# Fitting a nanobody to a DUF2695 protein

The site on this DUF2695 domain-containing protein from Nocardioides posed a mixed chemical problem. Acidic side chains, arginines and tryptophans shared one surface, so a binder had to cover nonpolar groups without stranding charges away from water.

Target sequence: MVEPSESECLLCFLRRAVAGDGCAHTWEHVLRFREARVPRAVGLEQRLLGVGARCDCTVLERGFWPARALWQRDLDTDELTEPTPWPGCAGVGATSARPCAHWVRRTRWDVPSGW

Starting nanobody sequence: QVQLQESGGGLVQAGGSLRLSCAASGNISSIYRYGWYRQAPGKERELVASINKKGNTDYADSVKGRFTISRDNAKNTVYLQMNSLKPEDTAVYYCAATNSRFRFGGKYAARDYRYWGQGTQVTVSS

Modelled complex:
């Protein structure tokens, strides 16, 4: 069972947890993070609904991009992807539920067309 | 200013085949990726197949081995060959296009596609 690290942000934790333990299409991993790191953040799921997420895996799929400085070009497809290996968490405060500097909020209007 | 026009949908018996076409017009030189999506009643729109400018393809697990996406650059048309059709393939099929080169987590989200066709109904009877 994957557990959040002391300074690890929610999104870096979810990336590890979904990769290791999968997604049951629930908030299981989000709730584990809240209980372990930010138990007072009772509105966390509500805020994640606001970014388009409906479960652990859709937080990443729908809500956020890797920061632009981390993008890598896949030489075979010429596509831009997240780094492999993932560089880990940039760190957040002990009571923070916010993304670390490795993530940016994605919105329809901020879809990177900047190619 | 990209227009996408689907054709080739219809009613087909289970086990049968259909070929969908998507004719693209307008400022299509900027398009990097075409995708076929489908939506059954009461369900979210899901990726079926995509093809990029270099010819790389991607497929949903549920259609691998049965469906083939291809493109004809001379005709500016994208095809979806659908073989061994099942009743669960029944849906409205949409052609979509984007100039985005992003693939995060090995997936392409529907919200990343800027241009959409009107859809064509595919119905597979048992």
């Amino acid at each position: 069972m994957v557990e959040p690290s002391e300074s690890e942000c929610l999104l870096c934790f979810l990336r590890r947890a979904v990769a290791g333990d999968g997604c049951a299409h629930t908030w299981e991993h989000v709730l584990r993070f809240r209980e372990a790191r930010v138990p007072r953040a009772v509105g966390l799921e509500q805020r994640l609904l606001g970014v388009g997420a409906r479960c652990d895996c859709t937080v990443l799929e729908r809500g956020f991009w890797p920061a632009r400085a981390l993008w890598q070009r896949d030489l075979d497809t010429d596509e831009l992807t997240e780094p492999t290996p993932w560089p880990g968490c940039a760190g957040v405060g002990a009571t923070s539920a916010r993304p670390c500097a490795h993530w940016v909020r994605r919105t329809r209007w901020d879809v990177p067309s900047g190619w | 200013q990209v227009q996408l026009q689907e054709s080739g949908g219809g009613l087909v018996q289970a086990g049968g085949s259909l070929r969908l076409s998507c004719a693209a017009s307008g400022n299509i030189s900027s398009i990097y990726r075409y995708g076929w999506y489908r939506q059954a009643p009461g369900k979210e729109r899901e990726l079926v197949a995509s093809i990029n400018k270099k010819g790389n393809t991607d497929y949903a697990d549920s259609v691998k081995g049965r469906f083939t996406i291809s493109r004809d650059n001379a005709k500016n048309t994208v095809y979806l060959q659908m073989n061994s059709l099942k009743p669960e393939d029944t849906a409205v099929y949409y052609c979509a296009a984007t100039n985005s080169r992003f693939r995060f987590g090995g997936k392409y989200a529907a919200r990343d596609y800027r241009y959409w066709g009107q859809g064509t109904q595919v119905t597979v009877s048992s």

All structures and binding outcomes here were computed, not measured. Residues are numbered sequentially along each chain, without an antibody numbering scheme.

In the starting model, the nanobody's CDR3 loop made backbone hydrogen bonds to target Leu80, while CDR1 and CDR2 met target Thr77 and Glu79. Each round mutated the working design, meaning the best binder so far.

## 1. R101S + F104G

R101S + F104G was predicted to underperform the starting design. In CDR3, Arg101 had formed a salt bridge with target Asp78, and Phe104 had rested against target Trp65, Pro66 and Glu82. The variant could not be placed reliably, and either mutation could have been responsible.

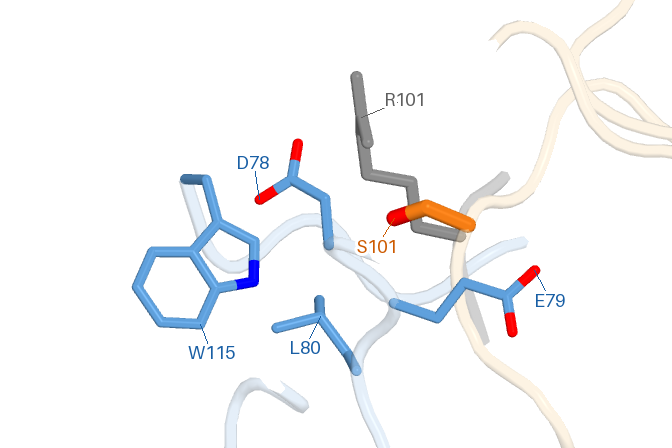
R101S is shown near target Asp78, Glu79 and Leu80, with the old side chain gray, the new one orange and target residues blue. Only one of the repeated predictions is pictured each time, with dashes for its possible hydrogen bonds; the text counts only contacts that most of the models share.

## 2. S100L

Against the target, S100L performed on par with the working design in the prediction. Neither serine nor leucine made a consistent contact from this CDR3 position, so the added hydrocarbon apparently had nothing to cover. The starting design stayed.

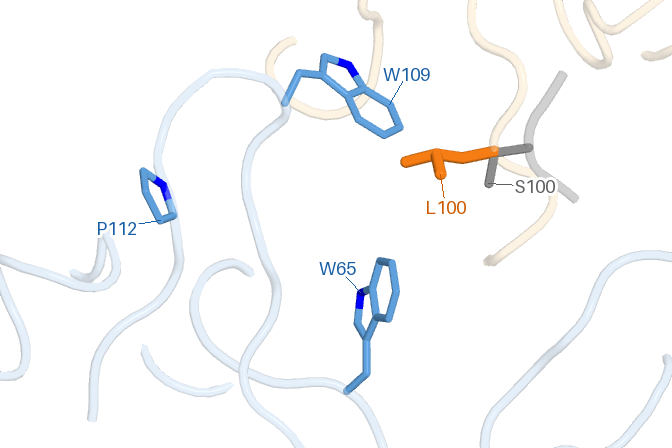
S100L is shown with target Trp65, Trp109 and Pro112.

## 3. G105F

For G105F, the computed result was a large gain in binding. Gly105 in CDR3 had offered only a backbone hydrogen bond to target Glu82. Phenylalanine kept that bond and settled against target Arg15, Pro66, Glu82, Trp86 and Trp103.

Covering this tryptophan-rich patch probably outweighed the loss of binder Arg103's salt bridge to target Glu79. The variant became the working design.

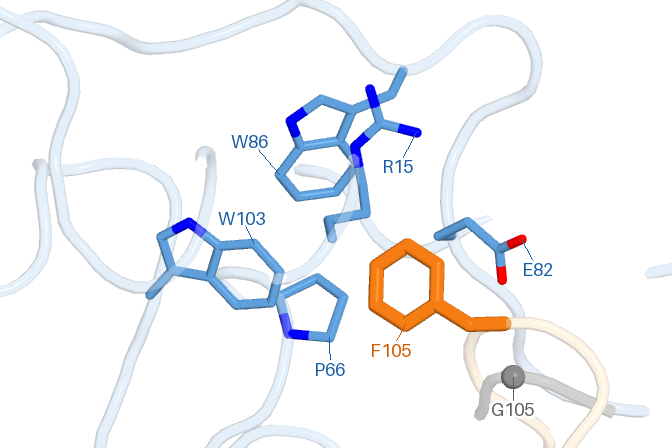
G105F is shown among target Arg15, Pro66, Glu82, Trp86 and Trp103.

## 4. K54H + F105N + A109Y

K54H + F105N + A109Y yielded a binder expected to grip less firmly than the working design. Binder Asn105 kept the backbone bond to target Glu82 but lost all the ring's packing, a likely cause. In CDR2, His54 also lost lysine's hydrogen bond to the target Asp76 backbone. A new contact between CDR3 Tyr109 and target Glu61 did not make up the difference.

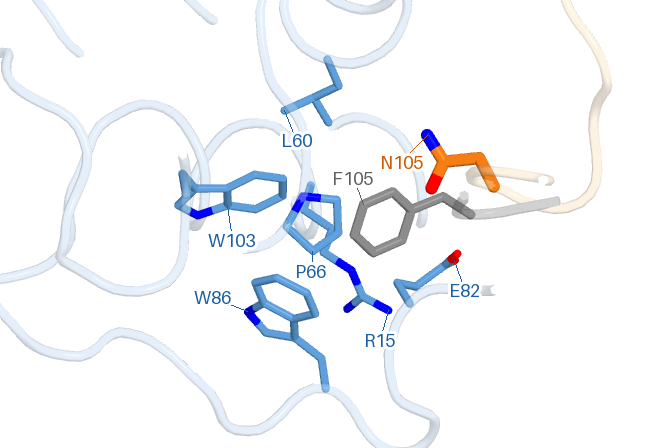
F105N is shown with target Arg15, Pro66, Glu82, Trp86 and Trp103.

## 5. K107Y

The modelled affinity of K107Y seemed the same as the working design's. Lys107 in CDR3 had only grazed target Glu61, whereas tyrosine lay against it. Closer packing may have offset the loss of charge attraction. The mutation was not kept in this round.

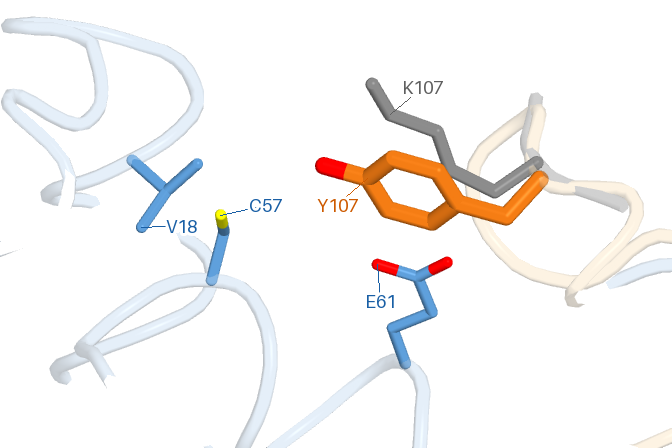
K107Y is shown with target Val18, Cys57 and Glu61.

## 6. N56G + F102D + R103S

The prediction was that N56G + F102D + R103S greatly weakened binding. Binder Phe102 had sat among target Trp65, Trp71, Leu80 and Pro112, Arg103 had lain along target Glu79, and Asn56 had made only glancing contacts. No dependable binding arrangement emerged. Putting aspartate's charge into nonpolar surroundings was a plausible cause, though it was not tested alone.

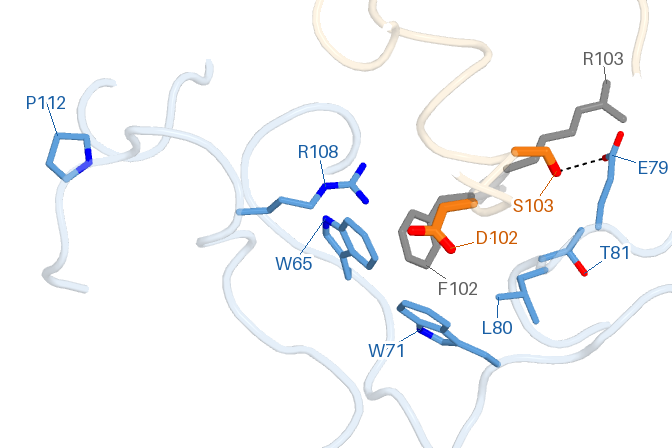
F102D + R103S is shown with target Trp65, Trp71, Glu79, Leu80 and Pro112.

## 7. N56S + N99D + R103Q

N56S + N99D + R103Q was predicted to perform like the working design and was set aside. Binder Gln103 preserved the contact with target Glu79 and the backbone bond to target Leu80, suggesting that arginine's charge was dispensable. Binder Ser56 remained peripheral, and position 99 had no consistent contact before or after.

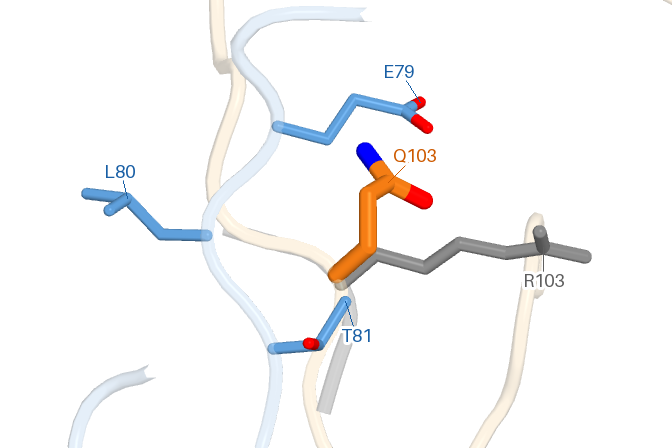
R103Q is shown beside target Glu79, Leu80 and Thr81.

## 8. Y32T

In the model, Y32T performed on par with the working design. Tyr32 in CDR1 had hydrogen-bonded to target Glu79 and the Thr77 backbone, while threonine made no lasting contact. Such bonds can be worth little when water can replace them, which may have applied here. Tyrosine stayed.

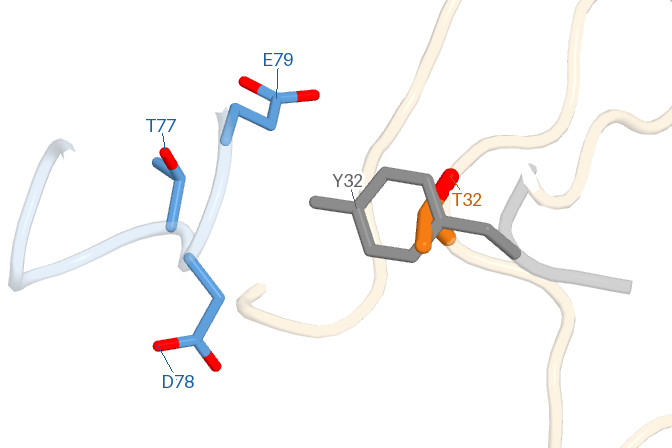
Y32T is shown with target Thr77, Asp78 and Glu79.

## 9. N52Y + R101L

For N52Y + R101L, computed binding showed a large loss. Asn52 in CDR2 had only brushed target Thr77 and Glu79, while binder Arg101 had paired with target Asp78. Leucine cannot form that salt bridge, and tyrosine may have crowded the interface. The variant's placement was too uncertain to confirm either explanation.

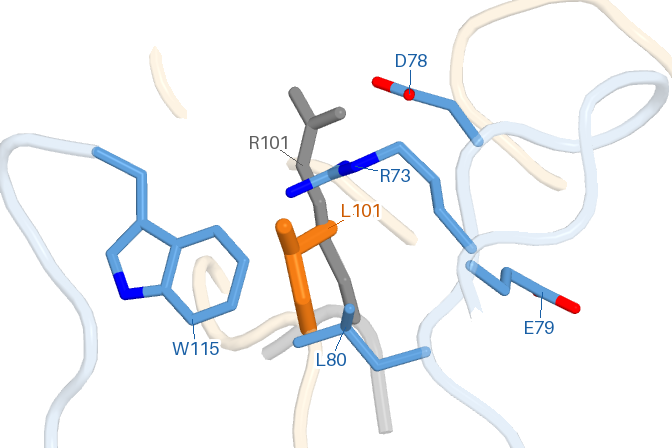
R101L is shown near target Arg73, Asp78 and Leu80, with the variant laid onto the earlier design's pose.

## 10. Y32M + F104W + D112E

Y32M + F104W + D112E gave a looser predicted grip than the working design. Binder Trp104 added hydrogen bonds to the backbone of target Leu60 and Phe64. However, the nanobody shifted, and its Phe105 lost packing against target Arg15, Pro66 and Glu82, so the larger ring may have displaced its neighbor. Binder Met32 made only faint contacts, and Glu112 kept aspartate's salt bridge to target Arg106.

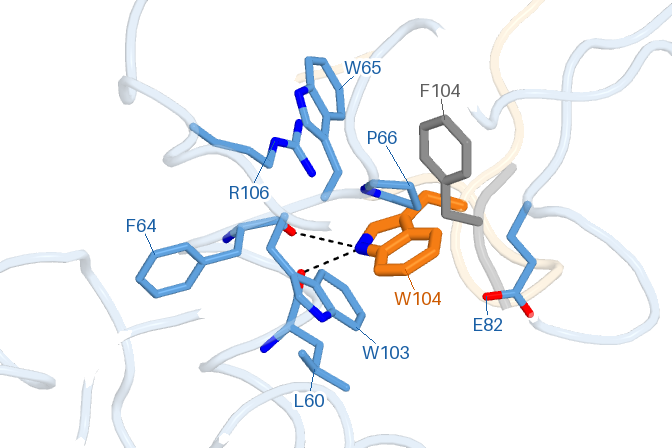
F104W is shown with target Leu60, Phe64, Trp65 and Pro66.

## 11. S100F

S100F appeared to leave the computed affinity unchanged and was not kept. Like serine and leucine, phenylalanine found no stable partner on the target, suggesting that binder position 100 lay outside the useful interface.

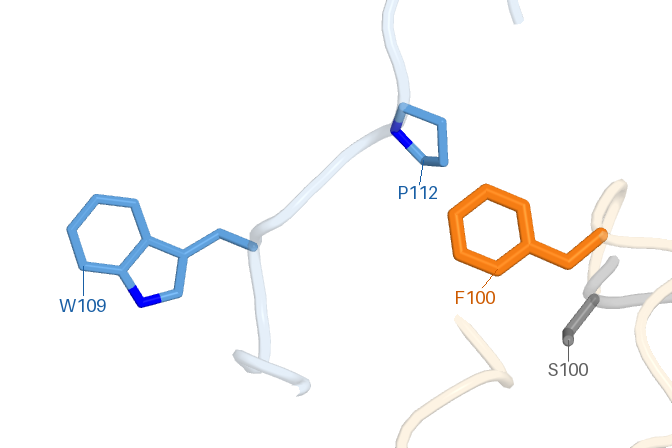
S100F is shown with target Trp109 and Pro112.

## 12. Y32F + F104I

The model suggested that Y32F + F104I weakened binding. Binder Ile104 still met target Trp65 and Pro66 but no longer reached Trp71, Leu80, Thr81 or Glu82, and binder Phe105 lost target Pro66. In CDR1, Phe32 gave up tyrosine's hydrogen bonds and lay against target Asp78 and Glu79. Since Y32T had shed those bonds harmlessly, F104I was the likelier cause.

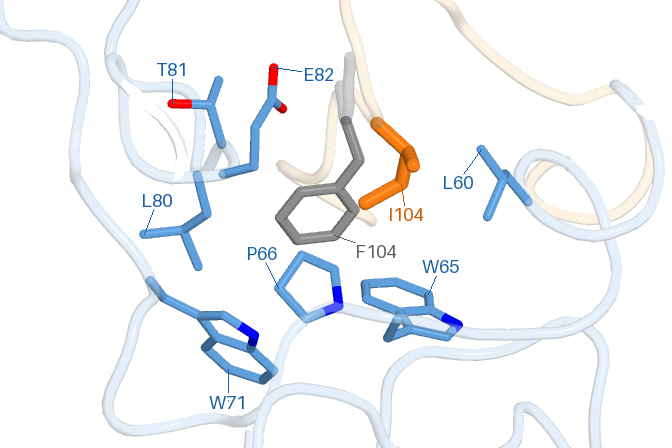
F104I is shown with target Trp65, Pro66, Trp71, Leu80, Thr81 and Glu82.

## 13. R103N + R111D

R103N + R111D was predicted to match the working design and was not adopted. Binder Asn103 kept the backbone bond to target Leu80 and added a hydrogen bond to target Glu79. In CDR3, Arg111 had packed against target Arg62 and Arg106 despite their like charge. Aspartate traded that packing and a hydrogen bond for a salt bridge to target Arg62, possibly an even exchange.

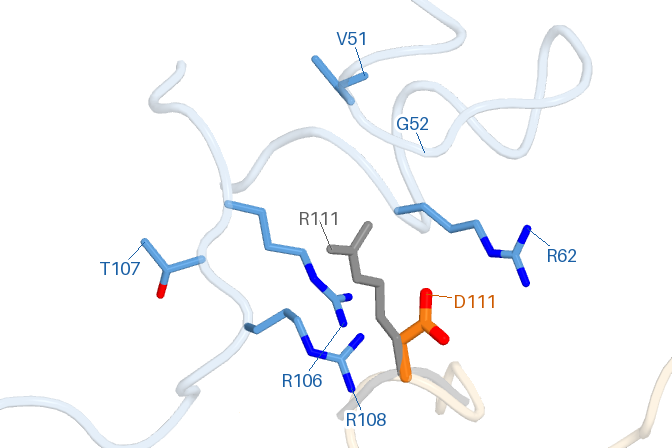
R111D is shown with target Arg62, Arg106 and Arg108.

## 14. K54R + R111Y

K54R + R111Y performed better than the working design in the prediction, and both mutations were carried forward. Binder Arg54 hydrogen-bonded to the target backbone at Leu75 as well as Asp76, and leaned on target Asp78. Binder Tyr111 kept the packing against target Arg62 and Arg106 without bringing a positive charge. The extra bonding, the relieved repulsion or both could explain the gain.

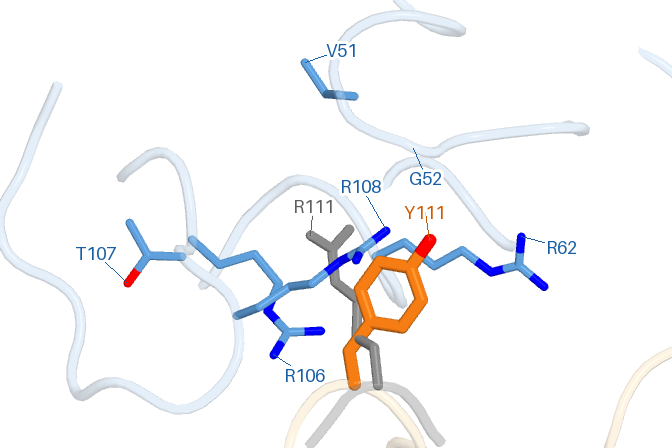
R111Y is shown with target Arg62, Arg106 and Arg108.

## 15. R54F + R101Y

For R54F + R101Y, the result was a large loss of predicted binding. Both binder arginines had engaged the region around target Asp78. Without them the nanobody moved: its Phe54 landed on target Val18, Gly22, Cys23 and Cys57, and its Tyr101 merely skimmed target Glu61 and Glu82. One or both arginines had probably helped set the binder's position.

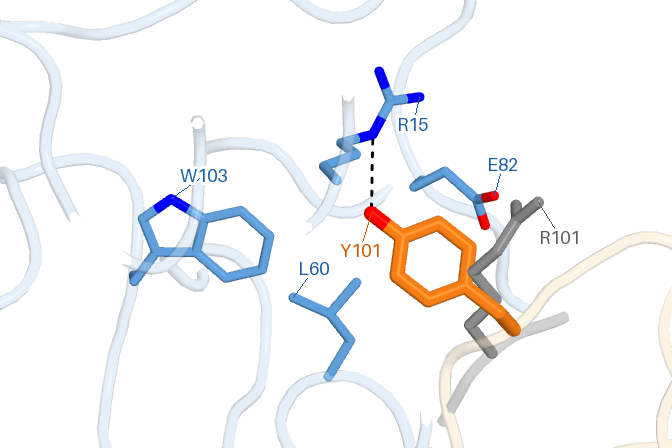
R101Y is shown near target Arg15, Leu60, Glu82 and Trp103, with the old binder laid onto the new pose.

## 16. R101W

R101W yielded a binder modelled to hold less firmly than the working design. Tryptophan kept the backbone bond to target Leu80 and rested on target Glu79 and Leu80, but the salt bridge to target Asp78 disappeared. Binder Arg54 also lost its bond to target Asp76. This single mutation suggested that bulk could not replace charge at position 101.

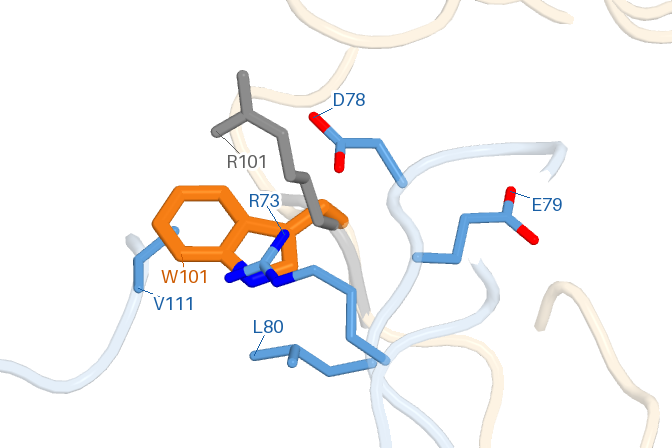
R101W is shown with target Arg73, Asp78, Glu79 and Leu80.

## 17. Y32F + F102I + K107Y

The computed affinity of Y32F + F102I + K107Y was higher, and it became the working design. Binder Phe32 lay against target Asp78 and Glu79, while binder Asn52 took over the hydrogen bond to the target Thr77 backbone. In CDR3, Ile102 kept target Trp65 and Leu80 but lost Trp71, and Tyr107 exchanged a salt bridge with target Glu61 for a hydrogen bond and packing. K107Y alone had been neutral earlier, and no single mutation could be credited.

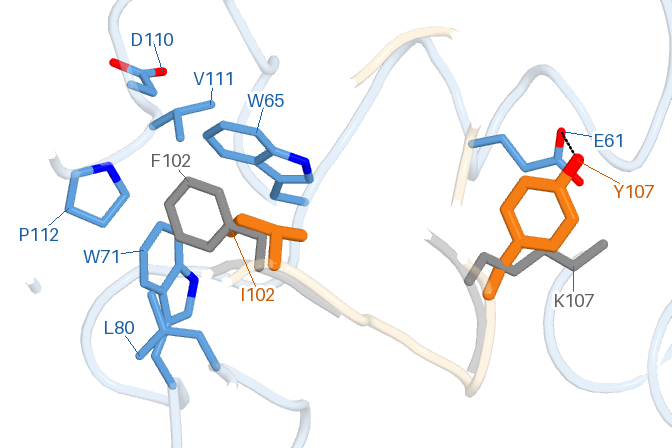
F102I + K107Y is shown with target Glu61, Trp65, Trp71 and Leu80.

## 18. R101K + I102N + Y107F

The prediction was that R101K + I102N + Y107F left binding about the same, so the working design stood. Binder Lys101 preserved the salt bridge to target Asp78, consistent with charge being what mattered there. Binder Asn102 made only light contacts, a loss perhaps balanced by Phe107 spreading across target Cys57, Leu60 and Glu61.

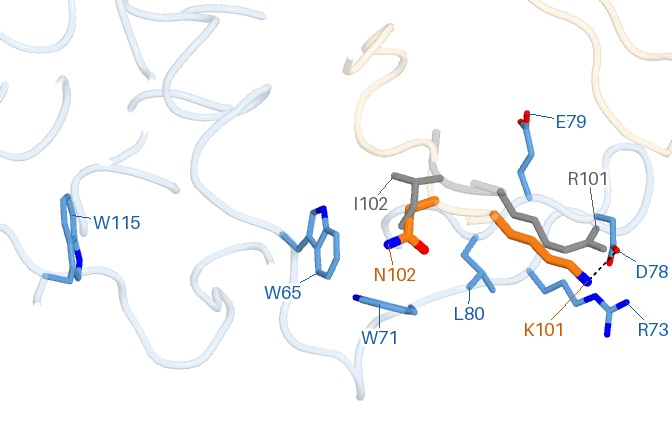
R101K + I102N is shown with target Trp65, Trp71, Asp78 and Leu80.

## The final design and what the target wants

The best design came from round 17 and carried Y32F + K54R + F102I + G105F + K107Y + R111Y. Its predicted binding was far better than the starting design's, with moderate confidence in the modelled interface.

Final sequence: QVQLQESGGGLVQAGGSLRLSCAASGNISSIFRYGWYRQAPGKERELVASINKRGNTDYADSVKGRFTISRDNAKNTVYLQMNSLKPEDTAVYYCAATNSRIRFFGYYAAYDYRYWGQGTQVTVSS

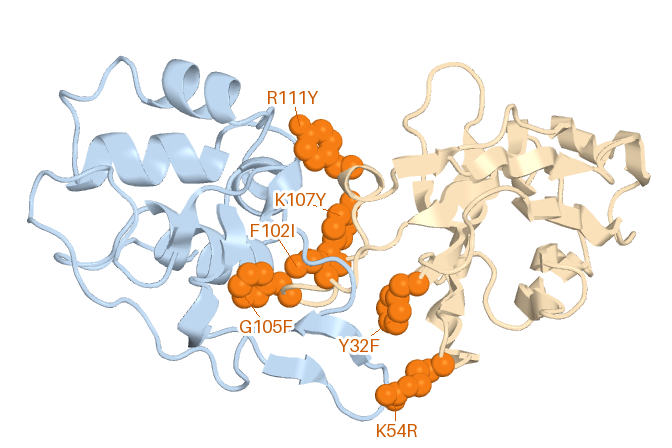
The final complex is shown with the target pale blue, the binder pale orange and the side chains that differ from the start as orange spheres.

The predictions favored a CDR3 whose backbone bonded to target Leu80 and which carried phenylalanines at 104 and 105. Binder Phe105, against target Trp86 and Trp103, gave the only gain traced to one mutation. Binder Phe104 covered target Trp65, Pro66 and Trp71, and its smaller and larger replacements all fared worse, though always alongside other mutations.

Near target Asp78, the models favored positive charge: arginine or lysine at binder position 101, with arginine at 54 in the best design. They also accommodated uncharged aromatics at binder positions 32, 107 and 111, facing target Glu79, Glu61 and Arg62 respectively. Binder position 103 accepted glutamine or asparagine, and added bulk at 100 brought nothing.

On these predictions, a binder should avoid losing the positive charge at 101, resizing Phe104 or removing the ring at 105, and probably also placing an acidic side chain at 102.